Engineer: What is the target, and where is the site?

Analyst: It is a bacterial protein containing a DUF4384 domain. The modelled site spans strands, loops and helices, mixing hydrophobic side chains with polar and acidic ones. All structures and binding outcomes here are computed predictions, not measurements.

Engineer: The target sequence is: MKTRGVIYHHKQLVFHNGFTGKKYLILLNSPGKNEPYLFVKTTSQKKDKPTTPGCIKNHSLFFIPSGKTFFKLDTWVQLFEIYPILPQDIDANKDITIDGSLNIKMIDDIVNCLFECEEDNISSVFKELLRPPIHDSLLKLKEKFDKSR

The starting binder, a nanobody, is: EVQLVESGGGLVQPGGSLTLSCAASGFTIRYAGMAWYRQAPGKKRELVAGINIDGKTKYMDSVKGRFTISRDNAKNSVYLQMNSLRAEDTAVYYCATSRIYRRARSLFENLNLWGQGTLVTVSS

Computed backbone of the complex, before any changes:
């Protein structure tokens, strides 16, 4: 199911330097026909990362403490990179599986954090793809009301 | 099959103009950054021009004001208009794309699909 908050496991994700690796990816959008899946990577490697739950604006990170979600370990959502993947590269790819999902509140918080941290670095095309489905439903209802006048 | 096919290369006189085309098939360019590179004999392949998904462009210094990159998402194509051509513009020109969009610090990170190239010769 193509819905925001679904967690994918990608065994062969190609990084910007051309190397590949295994990553959990969080789907940020609900893509329509021919629209890309917009992912962000996660890591459980703390190193010097802060542990304040939620949005860490100065680091473009969203921290998810262990034990309350799909993630069994403390997890940082890395918001400085968006990985767009086209549907044809998902649907037939044996290296990609769906492993879980986040609740609606958490995915909303992650997307809001992304905009707070990276708004100037996100293309207008991707900003439109990141809008939540319920906003789209309300817009369609408003359009029906306006036309009936 | 996913591919990029360049066309429009040829022989042109110094000061002349030429339009290169790059047609994509098997995927849509709407969600990808696109670039033109060139490689002259004995030289490294170098970025000529790039255009991101928002239409923002970048050019190497030596072609600014002479070359224009454009995209037509409806035709799934990218173009390079080359004006005021010089002998040093002689090269094989390649179209390329990234299937991964990143922060806007680099318009053309992770280029992973390349065309076969089209030869441009600028000679009297």

Numbering runs sequentially along each chain, not by an antibody scheme. What does the first candidate, I53F in CDR2, do?

Analyst: The starting binder has no reliable placement on the target, so its Ile53 has no assignable partners. The mutation is expected to hurt. Phenylalanine adds bulk, but this candidate has no dependable pose to show whether that is the cause.

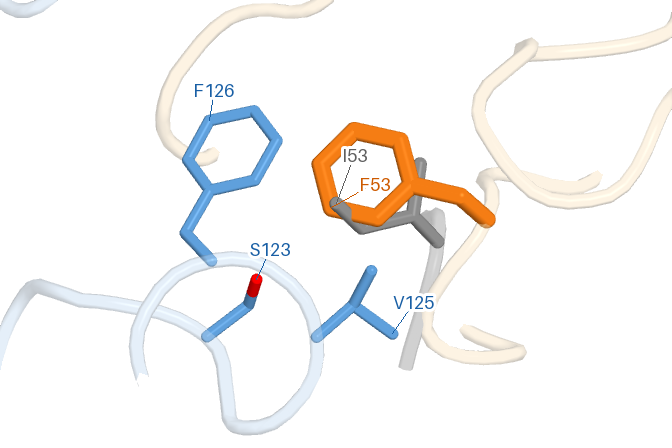
I53F is shown with the old side chain in gray, the new one in orange, and target Ser123, Val125 and Phe126 in blue. These views use one predicted model apiece and draw its polar contacts as dashes; a bond that most other predictions lack is treated as absent in the text.

Engineer: What about F27Q, D54Y and R103N, one in each CDR?

Analyst: The original contacts are unknown for all three. Predicted affinity falls, and with the placement still uncertain, no single mutation can take the blame.

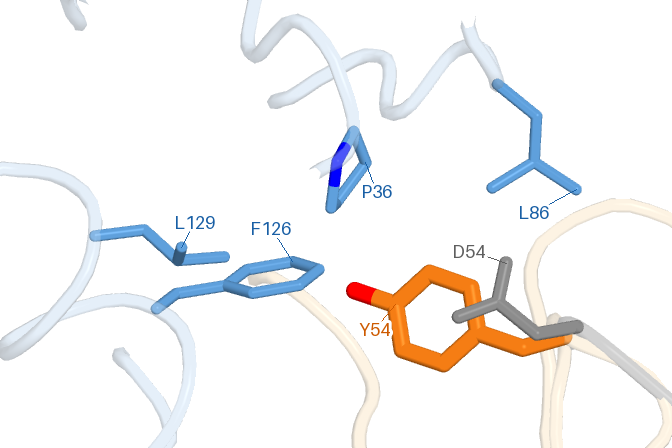
D54Y, with the old binder laid onto the new pose, appears beside target Pro36, Leu86, Phe126 and Leu129.

Engineer: And Y101M, in CDR3?

Analyst: Binder Tyr101 has no established partners. Trading its ring for a flexible thioether is predicted to be harmless, but brings neither a gain nor a settled pose, so tyrosine stays.

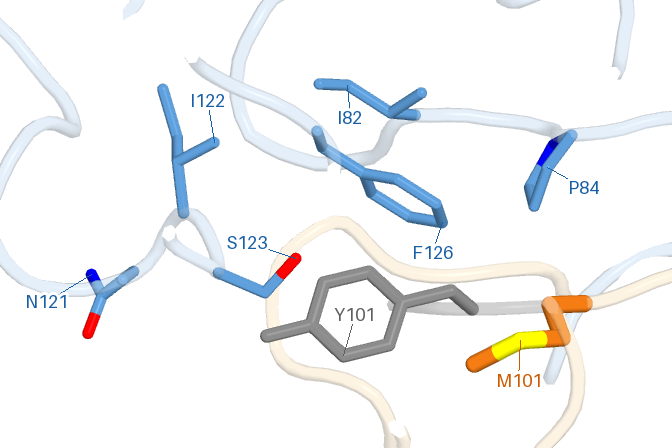
Y101M is shown with target Ile82, Pro84, Asn121 and Phe126.

Engineer: Next door, how does R102S fare?

Analyst: What binder Arg102 touches is unclear. Predicted affinity holds about level without its positive charge, and the binder remains unplaced.

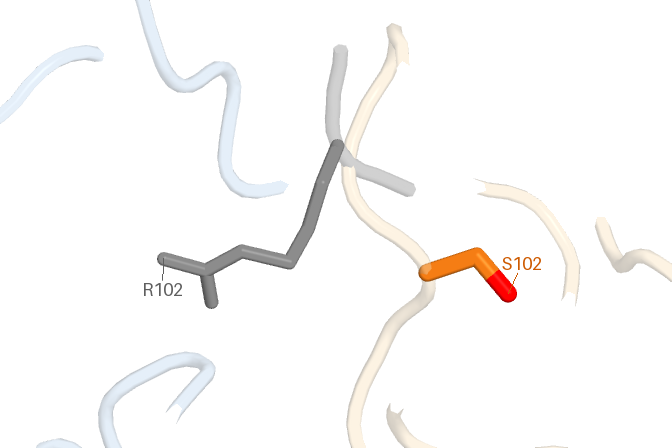
R102S is shown with the old binder laid onto the new pose and no target residue close enough to draw.

Engineer: What happens with Y31M in CDR1?

Analyst: Binder Tyr31 cannot be located against the target either. With methionine, the modelled interaction gets weaker. The ring or its hydroxyl may matter, though no reliable contacts confirm that.

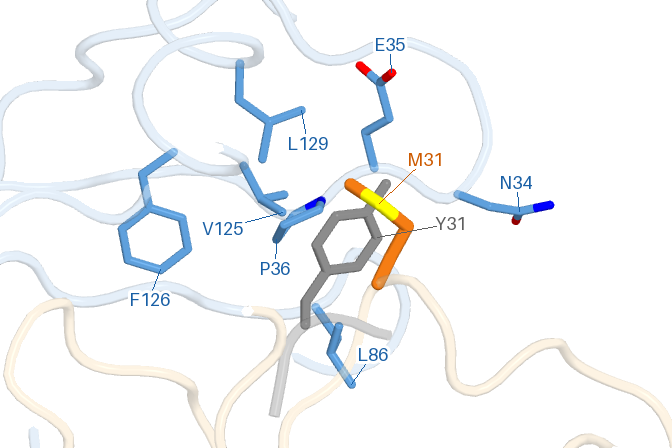
Y31M appears among target Glu35, Pro36, Val125 and Leu129.

Engineer: Back in CDR2, what about I53L?

Analyst: This moves the branch point of binder Ile53, whose partners are undefined. Predicted affinity is about unchanged, and the pose stays uncertain. Perhaps leucine is tolerated better than phenylalanine because it keeps the original size.

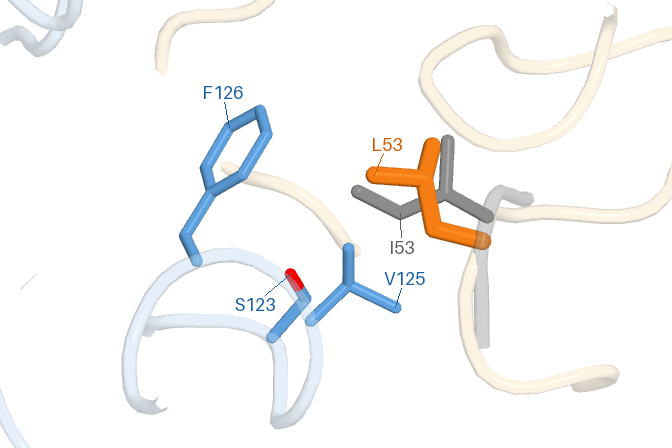
I53L is drawn with target Ser123, Val125 and Phe126.

Engineer: Suppose D54L comes with S98G and R103H in CDR3?

Analyst: None of the replaced residues has trustworthy contacts. The candidate underperforms in silico. It removes charges and may loosen CDR3, but no firm pose separates those effects.

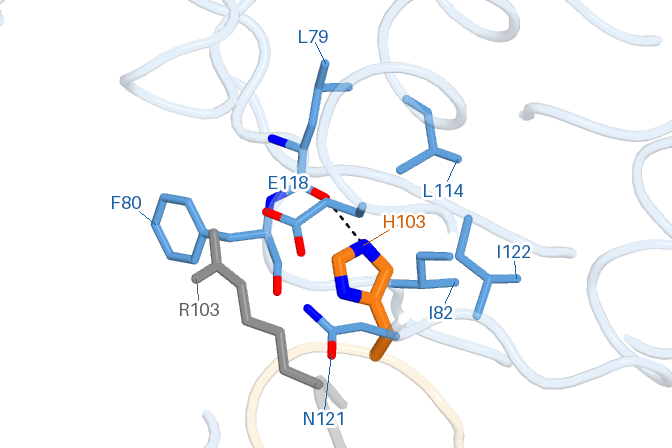
R103H is shown near target Phe80, Ile82, Glu118 and Asn121.

Engineer: How about R99K, also in CDR3?

Analyst: Binder Arg99 has no definite partner in the starting design. The modelled interaction stays much the same, still without a clear placement, possibly because lysine preserves the charge.

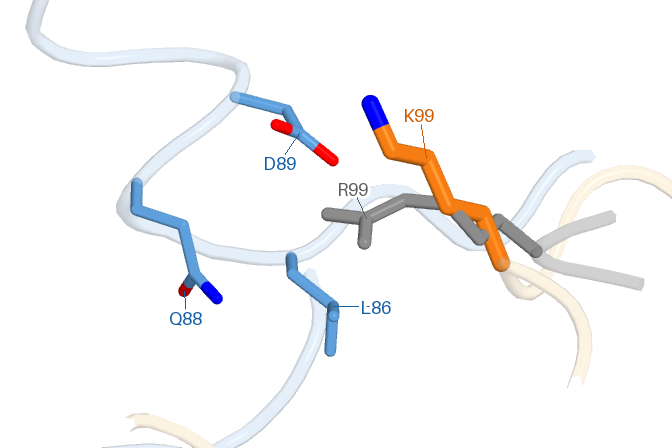
R99K appears with target Leu86, Gln88 and Asp89.

Engineer: What does Y31R do?

Analyst: It puts a positive charge in place of binder Tyr31, whose surroundings are unresolved. This is predicted to be harmful. Contacts offer no explanation, but since neutral methionine also underperforms, losing tyrosine is a likelier common cause than gaining charge.

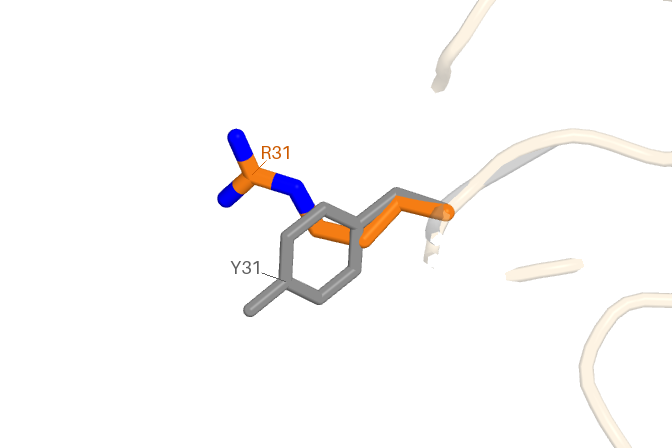
Y31R is shown with the old binder superposed on the new pose and no target residue within drawing range.

Engineer: And D54P?

Analyst: Binder Asp54 has no contacts to rely on. Predicted affinity drops. Proline restricts the backbone and removes a charge, but either explanation is conjecture without a stable pose.

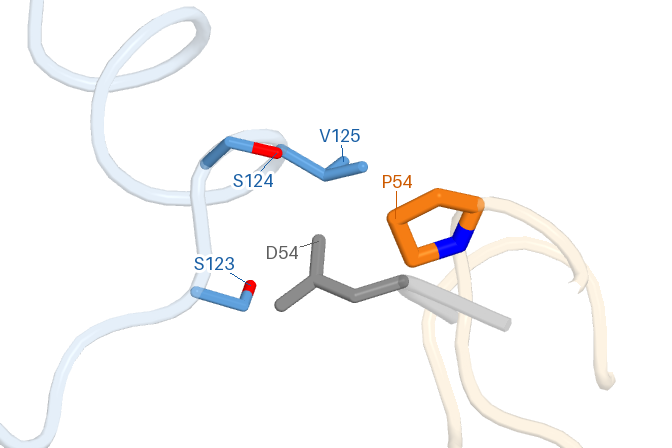
D54P is drawn beside target Ser123, Ser124 and Val125.

Engineer: What if Y31F, I53F and R102G come together?

Analyst: The old partners are again unknown. The combination is expected to hurt, and its placement is doubtful. I53F underperforms alone, so this says little about the other two mutations.

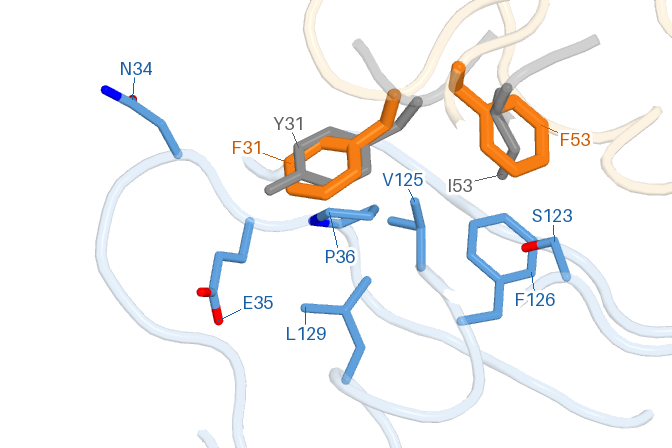
Y31F and I53F are shown with target Glu35, Pro36, Val125 and Phe126.

Engineer: How does Y31V fare with D54T and, in CDR3, N110M?

Analyst: No contacts can be assigned to the original residues. The modelled interaction weakens, with no credible pose to reveal which mutation matters.

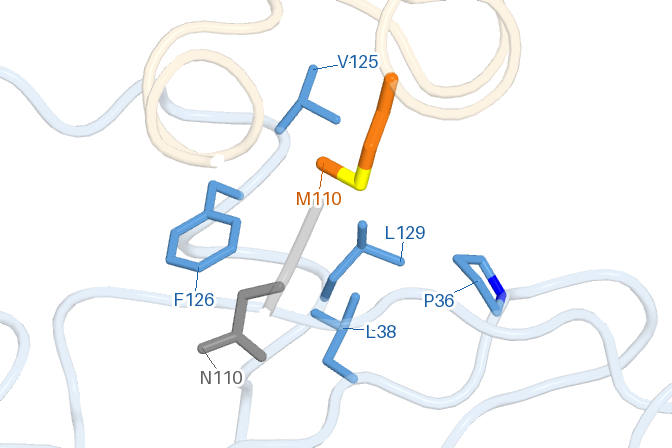
N110M, with the old binder laid onto the new pose, appears near target Pro36, Leu38, Val125 and Leu129.

Engineer: What about R102H alone?

Analyst: Binder Arg102 still lacks defined partners. Histidine, like serine, is predicted to be harmless and leaves the pose unresolved. The arginine seems dispensable in this background.

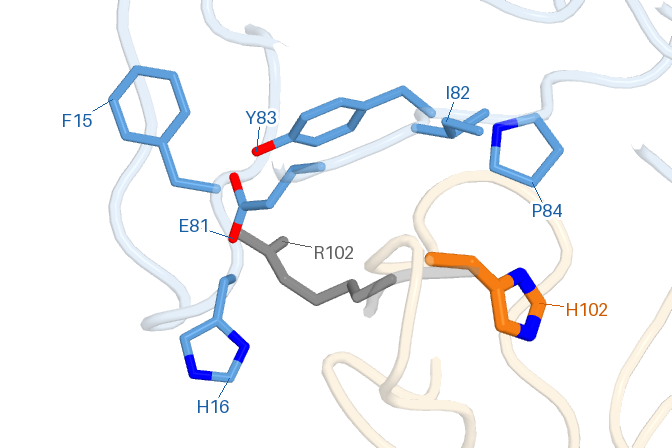
R102H is shown with target Phe15, His16, Glu81 and Tyr83.

Engineer: And Y31L, Y101M and R102L together?

Analyst: These replace two rings and a charge, all with uncertain contacts. The candidate underperforms in silico and has no reliable placement. That fits the other replacements of binder Tyr31 without isolating it. The starting sequence remains the best design so far.

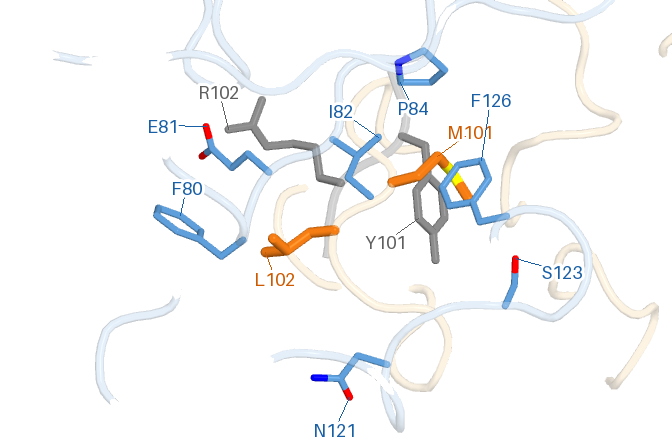
R102L and Y101M appear with target Phe80, Glu81, Ile82 and Phe126.

Engineer: What comes of Y31F, D54I and R103Q?

Analyst: They remove a hydroxyl and two charges whose partners are undetermined. Predicted affinity falls, and the structure is too uncertain to say why.

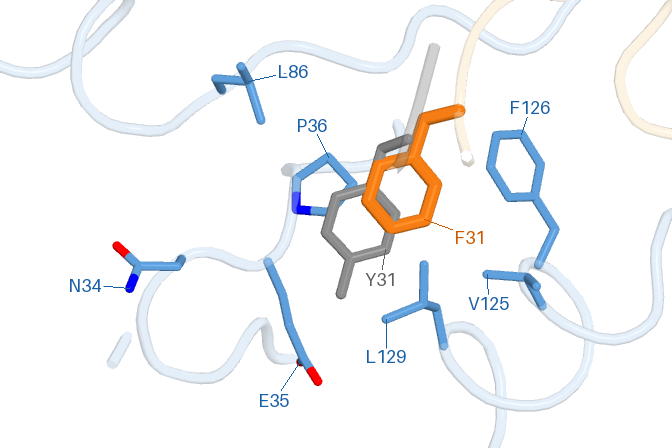
Y31F is drawn among target Glu35, Pro36, Val125 and Leu129.

Engineer: How about A32Y in CDR1?

Analyst: Binder Ala32 offers just a methyl group, with no assignable contact. The modelled interaction gets stronger, making this the best design so far. The binder now has a defined pose, with its Tyr32 resting against target Pro84 and Leu86. The ring probably reaches a hydrophobic patch that alanine is too short to cover.

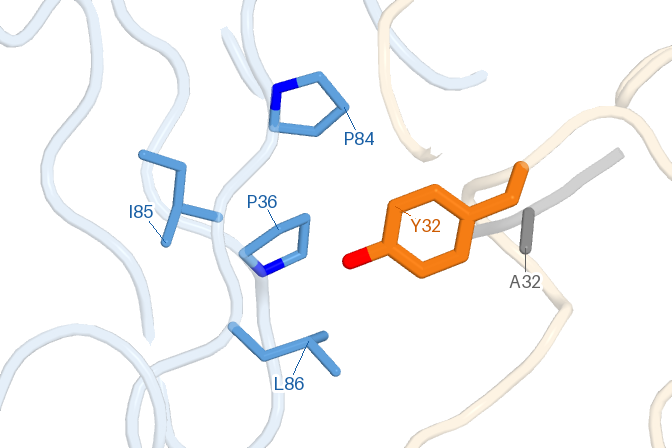
A32Y is shown with target Pro36, Pro84, Ile85 and Leu86.

Engineer: Keeping A32Y, what does S106L in CDR3 do?

Analyst: Binder Ser106 makes no persistent contact with the target. Predicted affinity rises sharply, and the mutation is kept. Leucine makes no lasting contact either, but the interface shifts elsewhere. Binder Val2 now meets target Gln88, binder Arg30 forms a salt bridge with target Glu128, and binder Tyr32 also reaches target Pro36.

Meanwhile, binder Ile53 leaves target Val125, binder Asp54 loses its hydrogen bond to target Ser124, and binder Arg99 loses its salt bridge to target Asp89. Leucine may alter how CDR3 folds against the nanobody and so reseat the binder, but that is an inference, as its own contacts do not explain the gain.

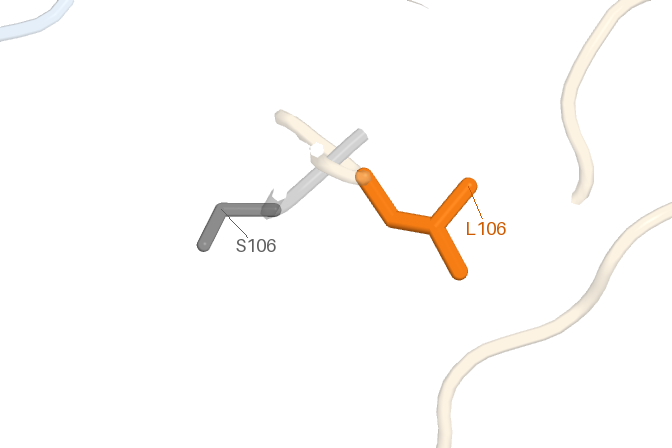
S106L is shown with no target residue near enough to draw.

Engineer: With both carried forward, what about T28S and I29V in CDR1, plus Y101W?

Analyst: Binder Thr28 only grazes target Asn34, and binder Ile29 has no consistent target partner. Binder Tyr101 lies against target Ile82 and Phe126, shares a backbone hydrogen bond with that isoleucine, and hydrogen-bonds to the backbone of target Asn121 and Ser123.

This candidate outperforms the best design so far in silico, so all three mutations stay. Binder Ser28 and Val29 make no regular target contact. Binder Trp101 keeps the backbone bond and both packing partners, gives up the other hydrogen bonds, and also presses against target Glu81, Asn121 and Ile122. Binder Ile100 gains contact with target Phe15. The broader indole plausibly fills this partly hydrophobic surface better, although no candidate isolates its contribution.

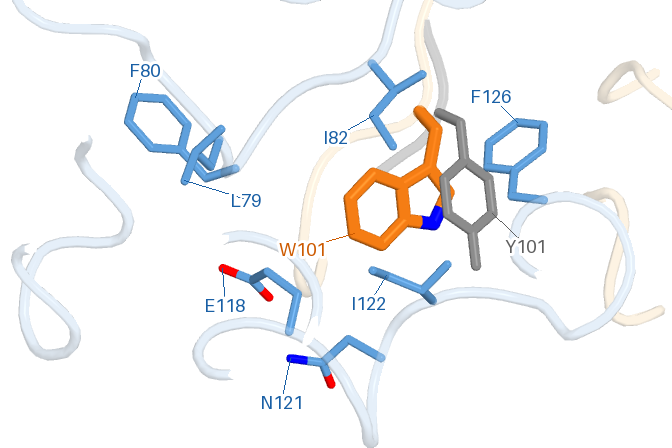
Y101W appears among target Ile82, Asn121, Ile122 and Phe126.

Engineer: Which design is best overall?

Analyst: The one carrying T28S, I29V, A32Y, Y101W and S106L. Its modelled interaction is far stronger than at the start, and its interface is predicted with confidence. Its sequence is: EVQLVESGGGLVQPGGSLTLSCAASGFSVRYYGMAWYRQAPGKKRELVAGINIDGKTKYMDSVKGRFTISRDNAKNSVYLQMNSLRAEDTAVYYCATSRIWRRARLLFENLNLWGQGTLVTVSS

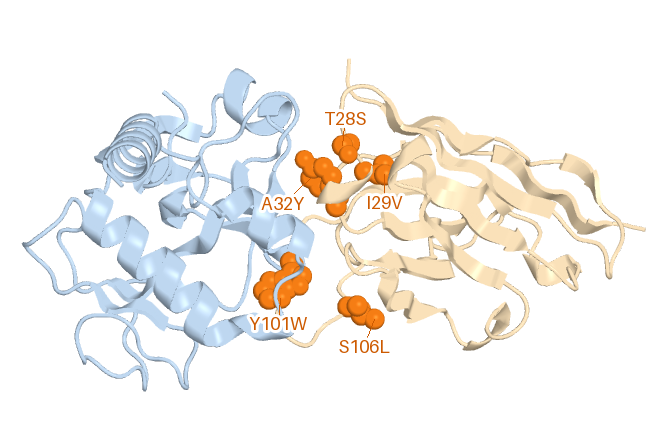
The final complex has the target in pale blue, the binder in pale orange, and side chains that differ from the start as orange spheres.

Engineer: So what does this target want from a binder?

Analyst: The predictions favor aromatic rings on its hydrophobic patches, with positive charges beside its glutamates. In CDR1, Tyr32 covers target Pro36, Pro84 and Leu86, while binder Tyr31 sits against target Glu35, Pro36, Val125 and Leu129. In CDR2, the medium-sized Ile53 meets target Ser123 and Phe126.

CDR3 lays hydrophobic Ile100 and Trp101 along the target, and the backbones of binder residues 101 and 103 hydrogen-bond to those of target Ile82 and Phe80. Binder Arg30, Arg102 and Arg103 form salt bridges with target Glu128, Glu81 and Glu118, respectively, though none is shown to be essential. Leucine is strongly favored at binder position 106, apparently through an indirect effect.

The predictions argue against replacing binder Tyr31, or putting phenylalanine at position 53 or proline at 54. Other replacements of binder Asp54, and those of Arg103, underperform only as parts of combinations. All these warnings come from designs with uncertain poses, so they deserve some caution.